Designing an antibody against a Glutamicibacter nicotianae helicase associated domain-containing protein

The target is a helicase associated domain-containing protein from Glutamicibacter nicotianae.

Target sequence: MAYRPRQRELDERWSERFEALREFVAESGQFPRYRTYTSETEHSLGIWLHNQHQRRTEGKLAAWRRDALDHEFAGWRGYS

Starting antibody Fv, numbered sequentially along each chain: VH: EVQLQQSGAEIVRSGASVKLSCAASGFRIFLSPIHWVKQRPEQGLEWIGWIIPAMGKTAYAPKFQGKATMTADTSSNTAYLQLSRLTSEDTAVYFCNGQKMSSSPPFEDYWGQGTTLTVSS VL: DVLMTQTPLSLPVSLGDQASISCRSSQSLVSDEGNNYLEWYLQKPGQSPKLLIYKGSNRYSGVPDRFSGSGSGTDFTLKISRVEAEDLGVYYCFQDYTDVATFGGGTKLEIK

Backbone model:
């Protein structure tokens, strides 16, 4: 199946958010929280991570995205 | 401090194979395409292919199907280009290219320094 | 494969001249969302290529504003408003709209 420009743009945006998560965890030592957040950056990343967790439990998270999160963030599947 | 460091020059006999490397520092290679590009002496740029390690996806130019094999090792943050059944036409400089995704600027574009391959008869 | 045709093959200039380089593709490079998947690169002798323009018209970070890209679909142009010595080298257009990406044949910008 061809790797269309629209899908590539979506994957690039996902990768940007993933990199922002890496930076946040490296700086703060914890996953971002969407309910008890202390900044807009934390809130936005917390919502994003929560959505990845939801999509994973529903079987809708692409395998490569799930594997990327599993590879870089031990315990991300249990954090909410 | 971000860079793509390519392996050193190679002189290899016709008919052999060679594996060239492209090691990234300052960003992770496994989420974005790594491109390989060939340039023969006094010639233009030829696109070989791309690899996206996280997705297990590759694409090759038709000319390089069966000639080139791209792989990556995410634990060492290194991409590889293997060239088989070498001939004098494979004598060239080989470049790798990758991008670091970010929010501002939206990306940073990086090239390795090139690896000179000479195929001797 | 998408064929990328650059003209001219060689472009002799005097310093301070305006230069114009054409790139034509055998198929449209514009997405449904209006993005042109065309890039321009400069390669100076003995160096790796360097990105100048992405998505047809966006200047890459750090590229002087005398460089501009234009065009859409199948016809693209790179302009240099006032050529400087550091601009000499070979210019390539590049498409990655399709899975199989393609470089143009190159345009050598050189002193008259």
């Amino acid at each position: 199946m061809a790797y269309r420009p629209r899908q590539r743009e979506l994957d690039e945006r996902w990768s940007e958010r993933f990199e922002a998560l890496r930076e946040f965890v490296a700086e703060s030592g914890q996953f971002p929280r969407y309910r008890t957040y202390t900044s807009e950056t934390e809130h936005s990343l917390g919502i994003w991570l929560h959505n990845q967790h939801q999509r994973r439990t529903e079987g809708k998270l692409a395998a490569w995205r799930r594997d990327a999160l599993d590879h870089e963030f031990a315990g991300w599947r249990g954090y909410s | 401090e971000v860079q793509l460091q390519q392996s050193g020059a190679e002189i290899v006999r016709s008919g052999a194979s060679v594996k060239l490397s492209c090691a990234a520092s300052g960003f992770r290679i496994f989420l974005s395409p790594i491109h390989w590009v060939k340039q023969r002496p006094e010639q233009g740029l030829e696109w070989i292919g791309w690899i996206i390690p996280a997705m297990g996806k590759t694409a090759y130019a038709p000319k390089f199907q069966g000639k080139a094999t791209m792989t990556a090792d995410t634990s060492s943050n290194t991409a590889y280009l293997q060239l088989s059944r070498l001939t004098s036409e494979d004598t060239a400089v080989y470049f790798c290219n990758g991008q670091k995704m970010s929010s501002s600027p939206p990306f940073e574009d990086y090239w390795g320094q090139g690896t000179t391959l000479t195929v001797s008869s | 494969d998408v064929l990328m045709t650059q003209t001219p093959l060689s472009l002799p200039v005097s310093l301070g001249d305006q230069a114009s380089i054409s790139c034509r593709s055998s198929q449209s490079l514009v997405s449904d969302e209006g993005n042109n998947y065309l890039e321009w690169y400069l390669q100076k002798p003995g160096q790796s290529p360097k990105l100048l323009i992405y998505k047809g018209s966006n200047r890459y970070s750090g590229v002087p504003d005398r460089f501009s890209g234009s065009g859409s679909g199948t016809d693209f142009t790179l302009k240099i408003s006032r050529v400087e010595a550091e601009d000499l080298g070979v210019y390539y257009c590049f498409q990655d709209y399709t899975d199989v990406a393609t470089f143009g044949g190159g345009t050598k910008l050189e002193i008259k």

All structures and binding effects described here are inferred by computation, not observed in experiments.

The first variant changes light Glu33 to Phe. The glutamate forms a salt bridge with target Arg6 but lies near the like-charged Glu9. The prediction is essentially unchanged, and the starting design remains the parent. The ring touches target Arg6, Glu9 and Leu10, perhaps just offsetting the lost bridge.

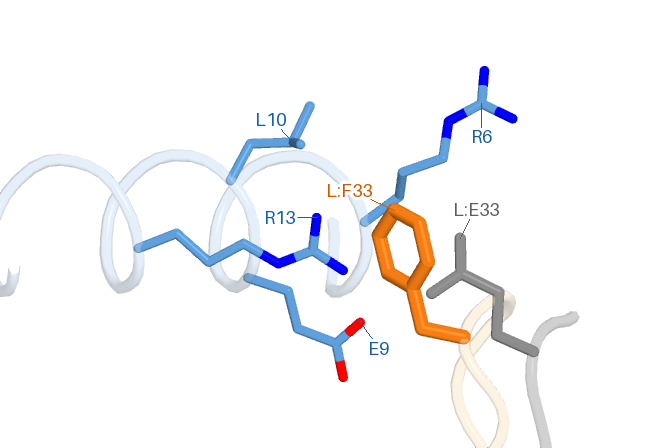
Light Glu33 to Phe beside target Arg6, Glu9, Leu10 and Arg13, with the old side chain gray, the new one orange and target residues blue. These views use one predicted model apiece and draw its polar contacts as dashes; the text goes by what most predictions agree on, which may be fewer bonds.

Heavy Ala54 to Gly removes a methyl group from a residue that only grazes target Trp64. The calculation rates the two about equally, so the parent stays. Glycine grazes the same tryptophan, suggesting that the methyl contributes little.

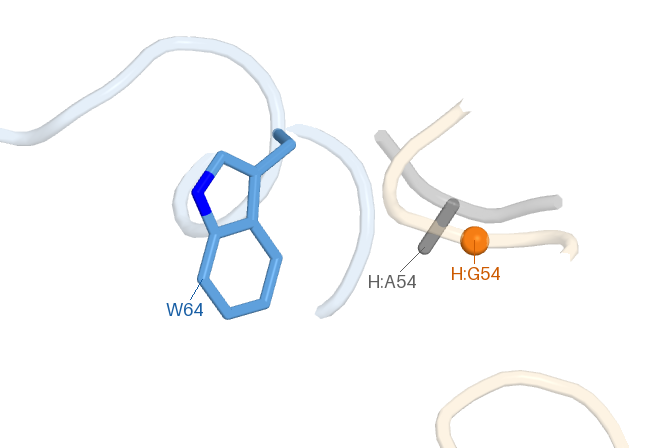
Heavy Ala54 to Gly, with target Trp64.

Light Glu33 to Asn replaces the acid lying between target Arg6 and Glu9 with an amide. The modelled interaction gets stronger, and this becomes the parent. Asparagine gives up the salt bridge but hydrogen-bonds to Glu9. Since phenylalanine also removed the charge, without benefit, the new bond probably matters.

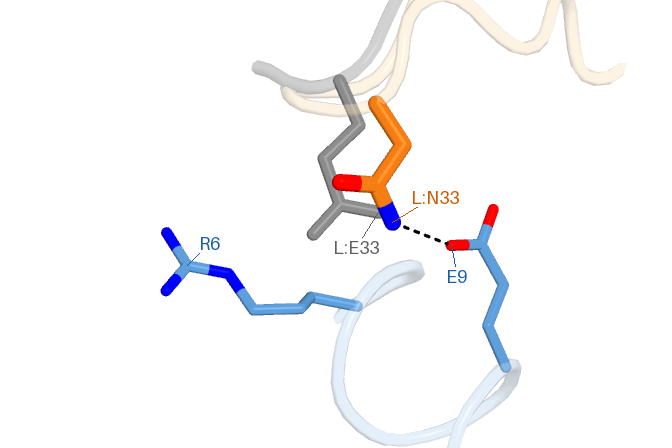
Light Glu33 to Asn, with target Arg6 and Glu9.

Next comes heavy Phe30 to Arg, where the ring rests against target Ala68. The calculation favors the variant, and it is carried forward. Arginine keeps that contact, while heavy Arg28 gains a backbone hydrogen bond to target Glu19 and heavy Leu31 reaches target Trp14. The benefit may come from the loop settling differently.

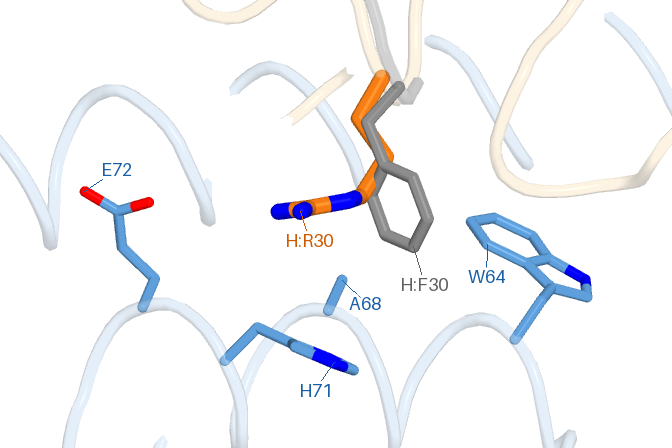
Heavy Phe30 to Arg, with target Trp64, Ala68, His71 and Glu72.

Heavy Leu31 to Lys alters a residue nestled among target Trp14, Ser15, Phe18 and Trp64. This variant is predicted to bind far more weakly and is dropped. No reliable pose emerges, but a charge is probably costly to bury in such an aromatic patch.

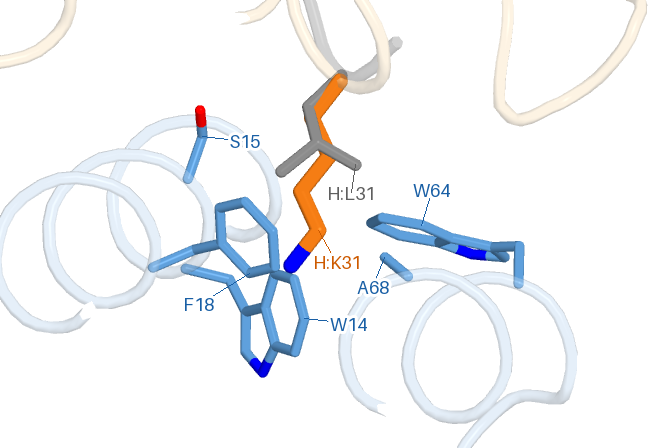
Heavy Leu31 to Lys, laid onto the parent's pose, with target Trp14, Ser15, Phe18, Trp64 and Ala68.

Light Tyr37 to Phe removes the hydroxyl from a residue that touches target Pro5 and Glu9 and hydrogen-bonds to the latter. It comes out far behind in the prediction, leaving the parent in place. The ring still contacts both, and target Arg8 too, so the missing hydrogen bond is the likely cause.

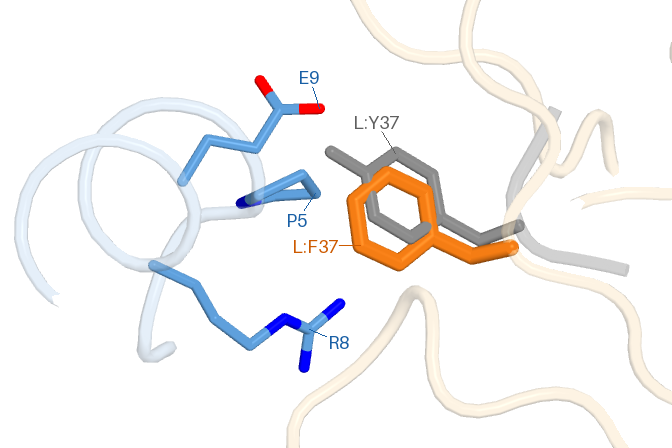
Light Tyr37 to Phe, with target Pro5, Arg8 and Glu9.

Heavy Leu31 to Trp puts a large ring where leucine meets target Trp14, Ser15, Phe18 and Trp64. The calculation strongly disfavors it, and leucine stays. The complex cannot be placed with confidence. Hydrophobicity alone seems insufficient here, and the indole may be too bulky.

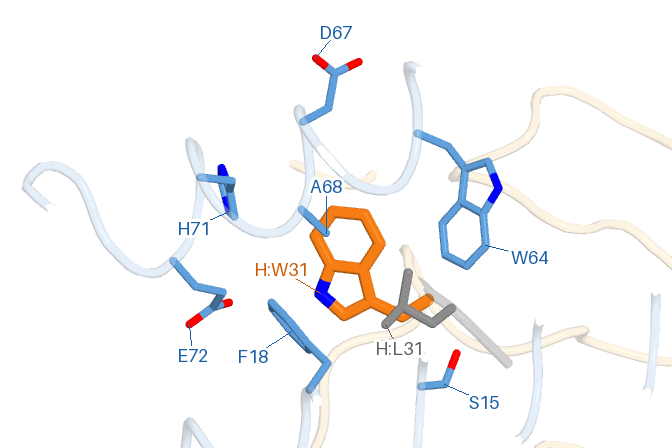
Heavy Leu31 to Trp, with target Ser15, Phe18, Trp64, Asp67, Ala68, His71 and Glu72.

Heavy Phe27 to Leu changes a residue that only brushes target Glu19 and Arg22. The modelled interaction gets much weaker, and the change is discarded. There is no dependable pose, and such slight contacts do not explain the loss. The phenylalanine may instead support the shape of CDR-H1.

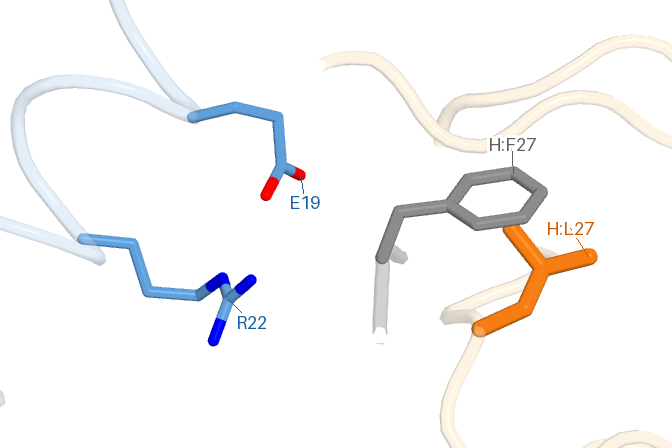
Heavy Phe27 to Leu, with target Glu19 and Arg22.

In heavy Pro33 to Phe, the original residue has no consistent contact with the target. The variant is predicted to bind far more tightly and becomes the parent. The new ring lies against target Tyr3, Arg4 and Arg8, and heavy Trp50 now reaches Arg4 as well. An aromatic face suits tyrosine and arginine neighbours, and it probably fills space that proline left unused.

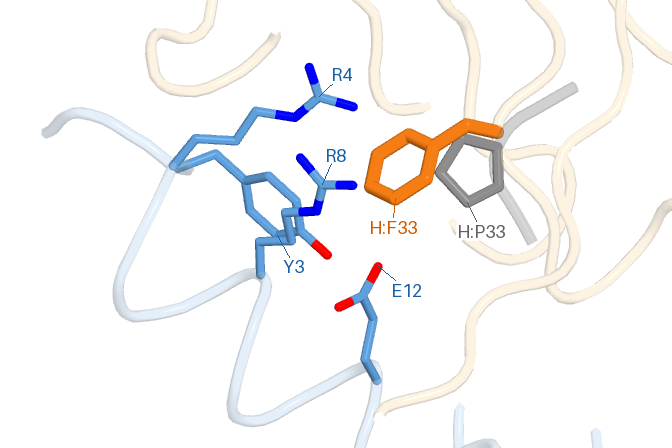
Heavy Pro33 to Phe, with target Tyr3, Arg4, Arg8 and Glu12.

Light Ser31 to Asn enlarges a residue that touches target Pro5 and hydrogen-bonds to Glu9. The prediction puts it far behind, so serine is kept. No trustworthy pose is found. The amide may be too large to bond where the short hydroxyl does.

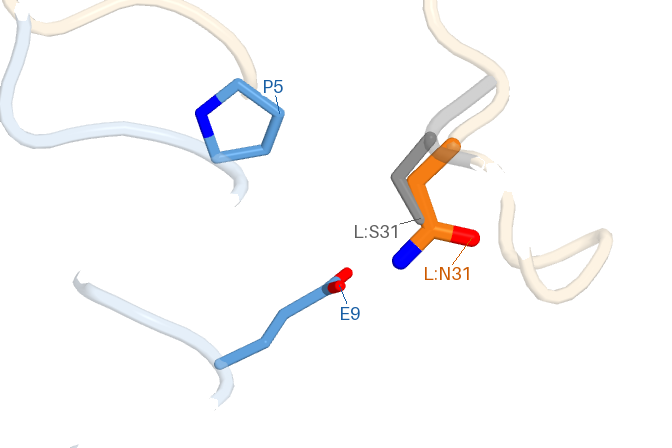
Light Ser31 to Asn, laid onto the parent's pose, with target Pro5 and Glu9.

Light Tyr37 to Phe is now tried in the current parent, where the tyrosine contacts target Arg8 and Glu9 and retains its hydrogen bond to Glu9. Again the calculation strongly disfavors it, and tyrosine stays. This time the pose is uncertain too. The same result in two backgrounds points to the hydroxyl.

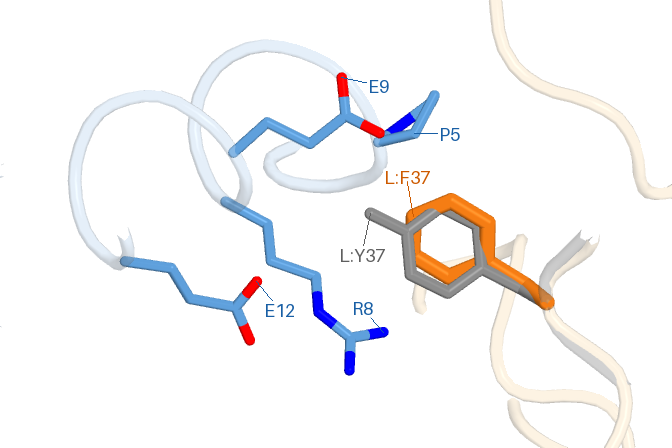
Light Tyr37 to Phe, laid onto the parent's pose, with target Pro5, Arg8, Glu9 and Glu12.

Heavy Ser104 to Asp changes a CDR-H3 residue that hydrogen-bonds to target Glu16. Predicted binding is much weaker, and the parent stands. Aspartate bonds to Glu16 only through the backbone and brings a like charge close, while heavy Phe33 and Trp50 lose target Arg4. Losing the serine hydroxyl probably hurts, and repulsion may add to the cost.

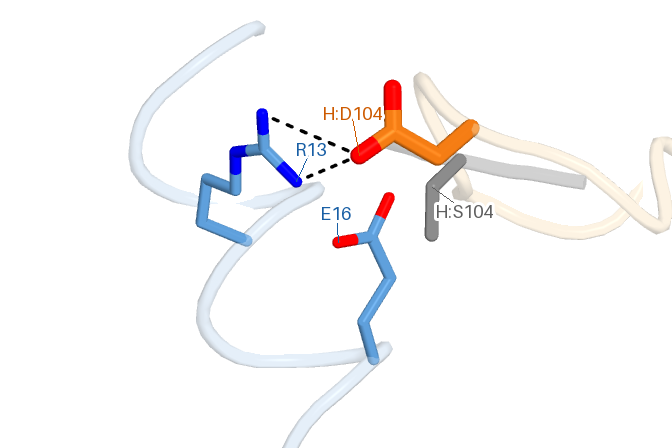
Heavy Ser104 to Asp, with target Arg13 and Glu16.

Heavy Phe33 to Met swaps the ring against target Tyr3, Arg4 and Arg8 for a flexible chain. The modelled interaction weakens sharply, so phenylalanine remains. With no reliable pose the reason is tentative, but methionine, like proline, lacks the flat face this site seems to reward.

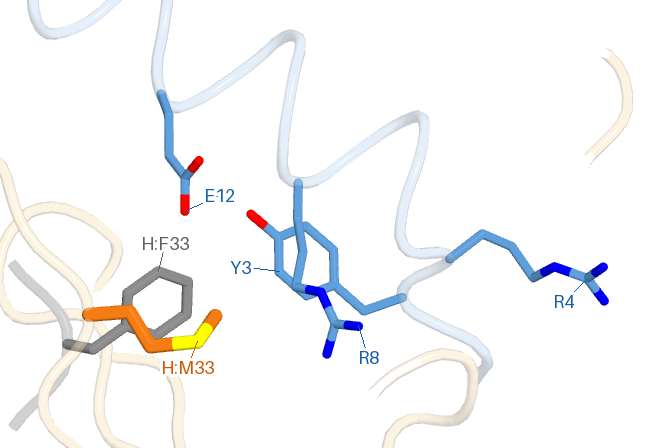
Heavy Phe33 to Met, with target Tyr3, Arg4, Arg8 and Glu12.

Heavy Ser104 to Lys puts a positive charge in place of the hydroxyl bonded to target Glu16. It comes out behind in the prediction and is not kept. Lysine touches Glu16 and makes a backbone hydrogen bond, but no salt bridge forms, and several contacts with target Arg4 disappear. Opposite charge apparently cannot replace the serine's fit.

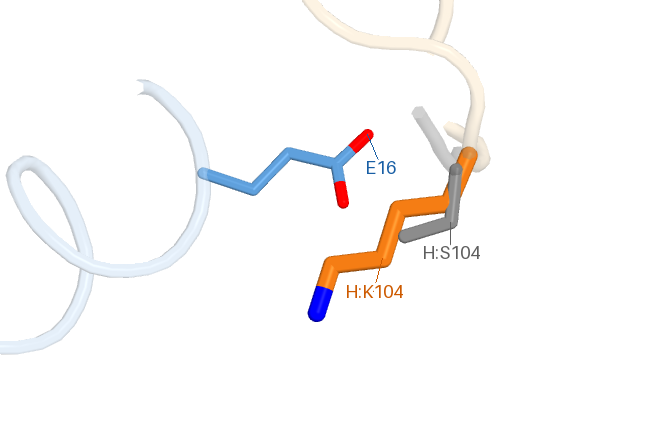
Heavy Ser104 to Lys, with target Glu16.

Heavy Trp50 to Gln replaces an indole that lies against target Tyr3 and Arg4. The variant is predicted to bind more weakly and is set aside. Glutamine makes no lasting target contact, and heavy Phe33 loses Tyr3 and Arg4 too, suggesting that the two rings work together.

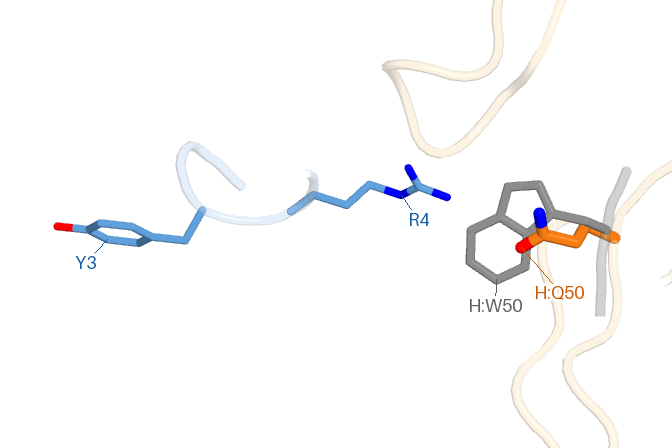
Heavy Trp50 to Gln, with target Tyr3 and Arg4.

Heavy Leu31 to Arg changes the residue that, in this parent, contacts target Ser15, Phe18 and Trp64. The calculation strongly disfavors it, and leucine is retained. The pose shifts, leaving arginine against target Glu19 and near the like-charged Arg22, and heavy Arg28 loses its salt bridge to target Glu72. Together with lysine and tryptophan, this suggests a site for a compact nonpolar side chain.

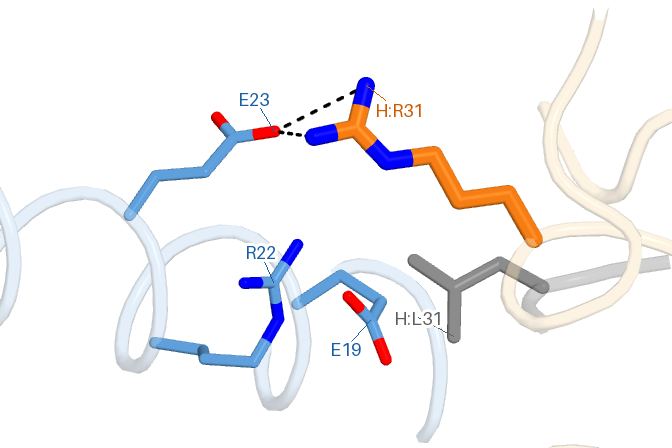
Heavy Leu31 to Arg, with the parent laid onto the new pose, beside target Glu19, Arg22 and Glu23.

Heavy Ser104 to Glu places a longer acid where serine bonds to target Glu16. The modelled interaction gets weaker, and the parent is unchanged. Glutamate touches Glu16 and bonds through the backbone, with the like charges close. Since both acids and lysine fall behind, the small neutral hydroxyl seems to matter more than the sign of the charge.

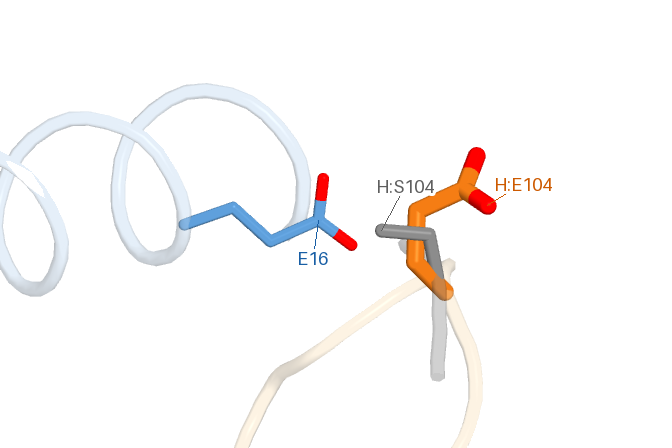
Heavy Ser104 to Glu, with target Glu16.

The best design combines light Glu33 to Asn, heavy Phe30 to Arg and heavy Pro33 to Phe. It is predicted to bind far more tightly than the starting antibody, with a confidently modelled interface.

Final sequence: VH: EVQLQQSGAEIVRSGASVKLSCAASGFRIRLSFIHWVKQRPEQGLEWIGWIIPAMGKTAYAPKFQGKATMTADTSSNTAYLQLSRLTSEDTAVYFCNGQKMSSSPPFEDYWGQGTTLTVSS VL: DVLMTQTPLSLPVSLGDQASISCRSSQSLVSDNGNNYLEWYLQKPGQSPKLLIYKGSNRYSGVPDRFSGSGSGTDFTLKISRVEAEDLGVYYCFQDYTDVATFGGGTKLEIK

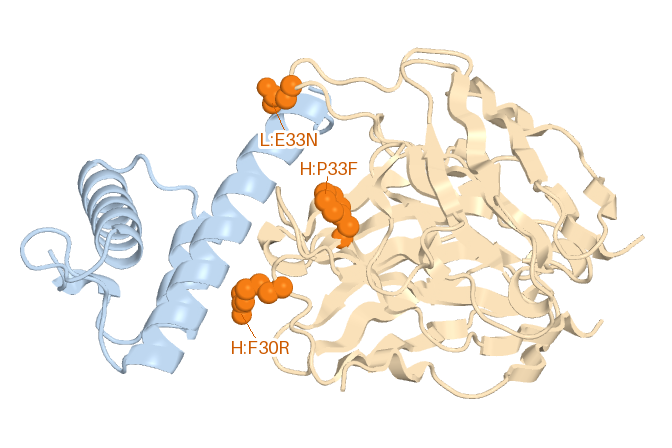
The whole final complex, with the target pale blue, the antibody pale orange and side chains that differ from the start as orange spheres.

Against this target, the predictions favor aromatic rings at heavy 33 and 50, facing target Tyr3 and Arg4, with Phe33 also reaching Arg8. They favor leucine at heavy 31, against target Phe18 and Trp64, supported by arginine at heavy 30 and phenylalanine at heavy 27. The target's acids are best met by neutral hydrogen-bond donors of the proper reach: light Ser31, Asn33 and Tyr37 around Glu9, and heavy Ser104 at Glu16. Light Asn35 also bonds to Glu9, and salt bridges join light Asp96 to target Arg4 and Arg8, heavy Lys100 to target Glu19, and heavy Arg28 to target Glu72, though none of these antibody positions is varied.

The calculations argue against charge or extra bulk at heavy 31, either charge at heavy 104, a larger side chain at light 31, and removal of the light Tyr37 hydroxyl or the rings at heavy 27, 33 and 50.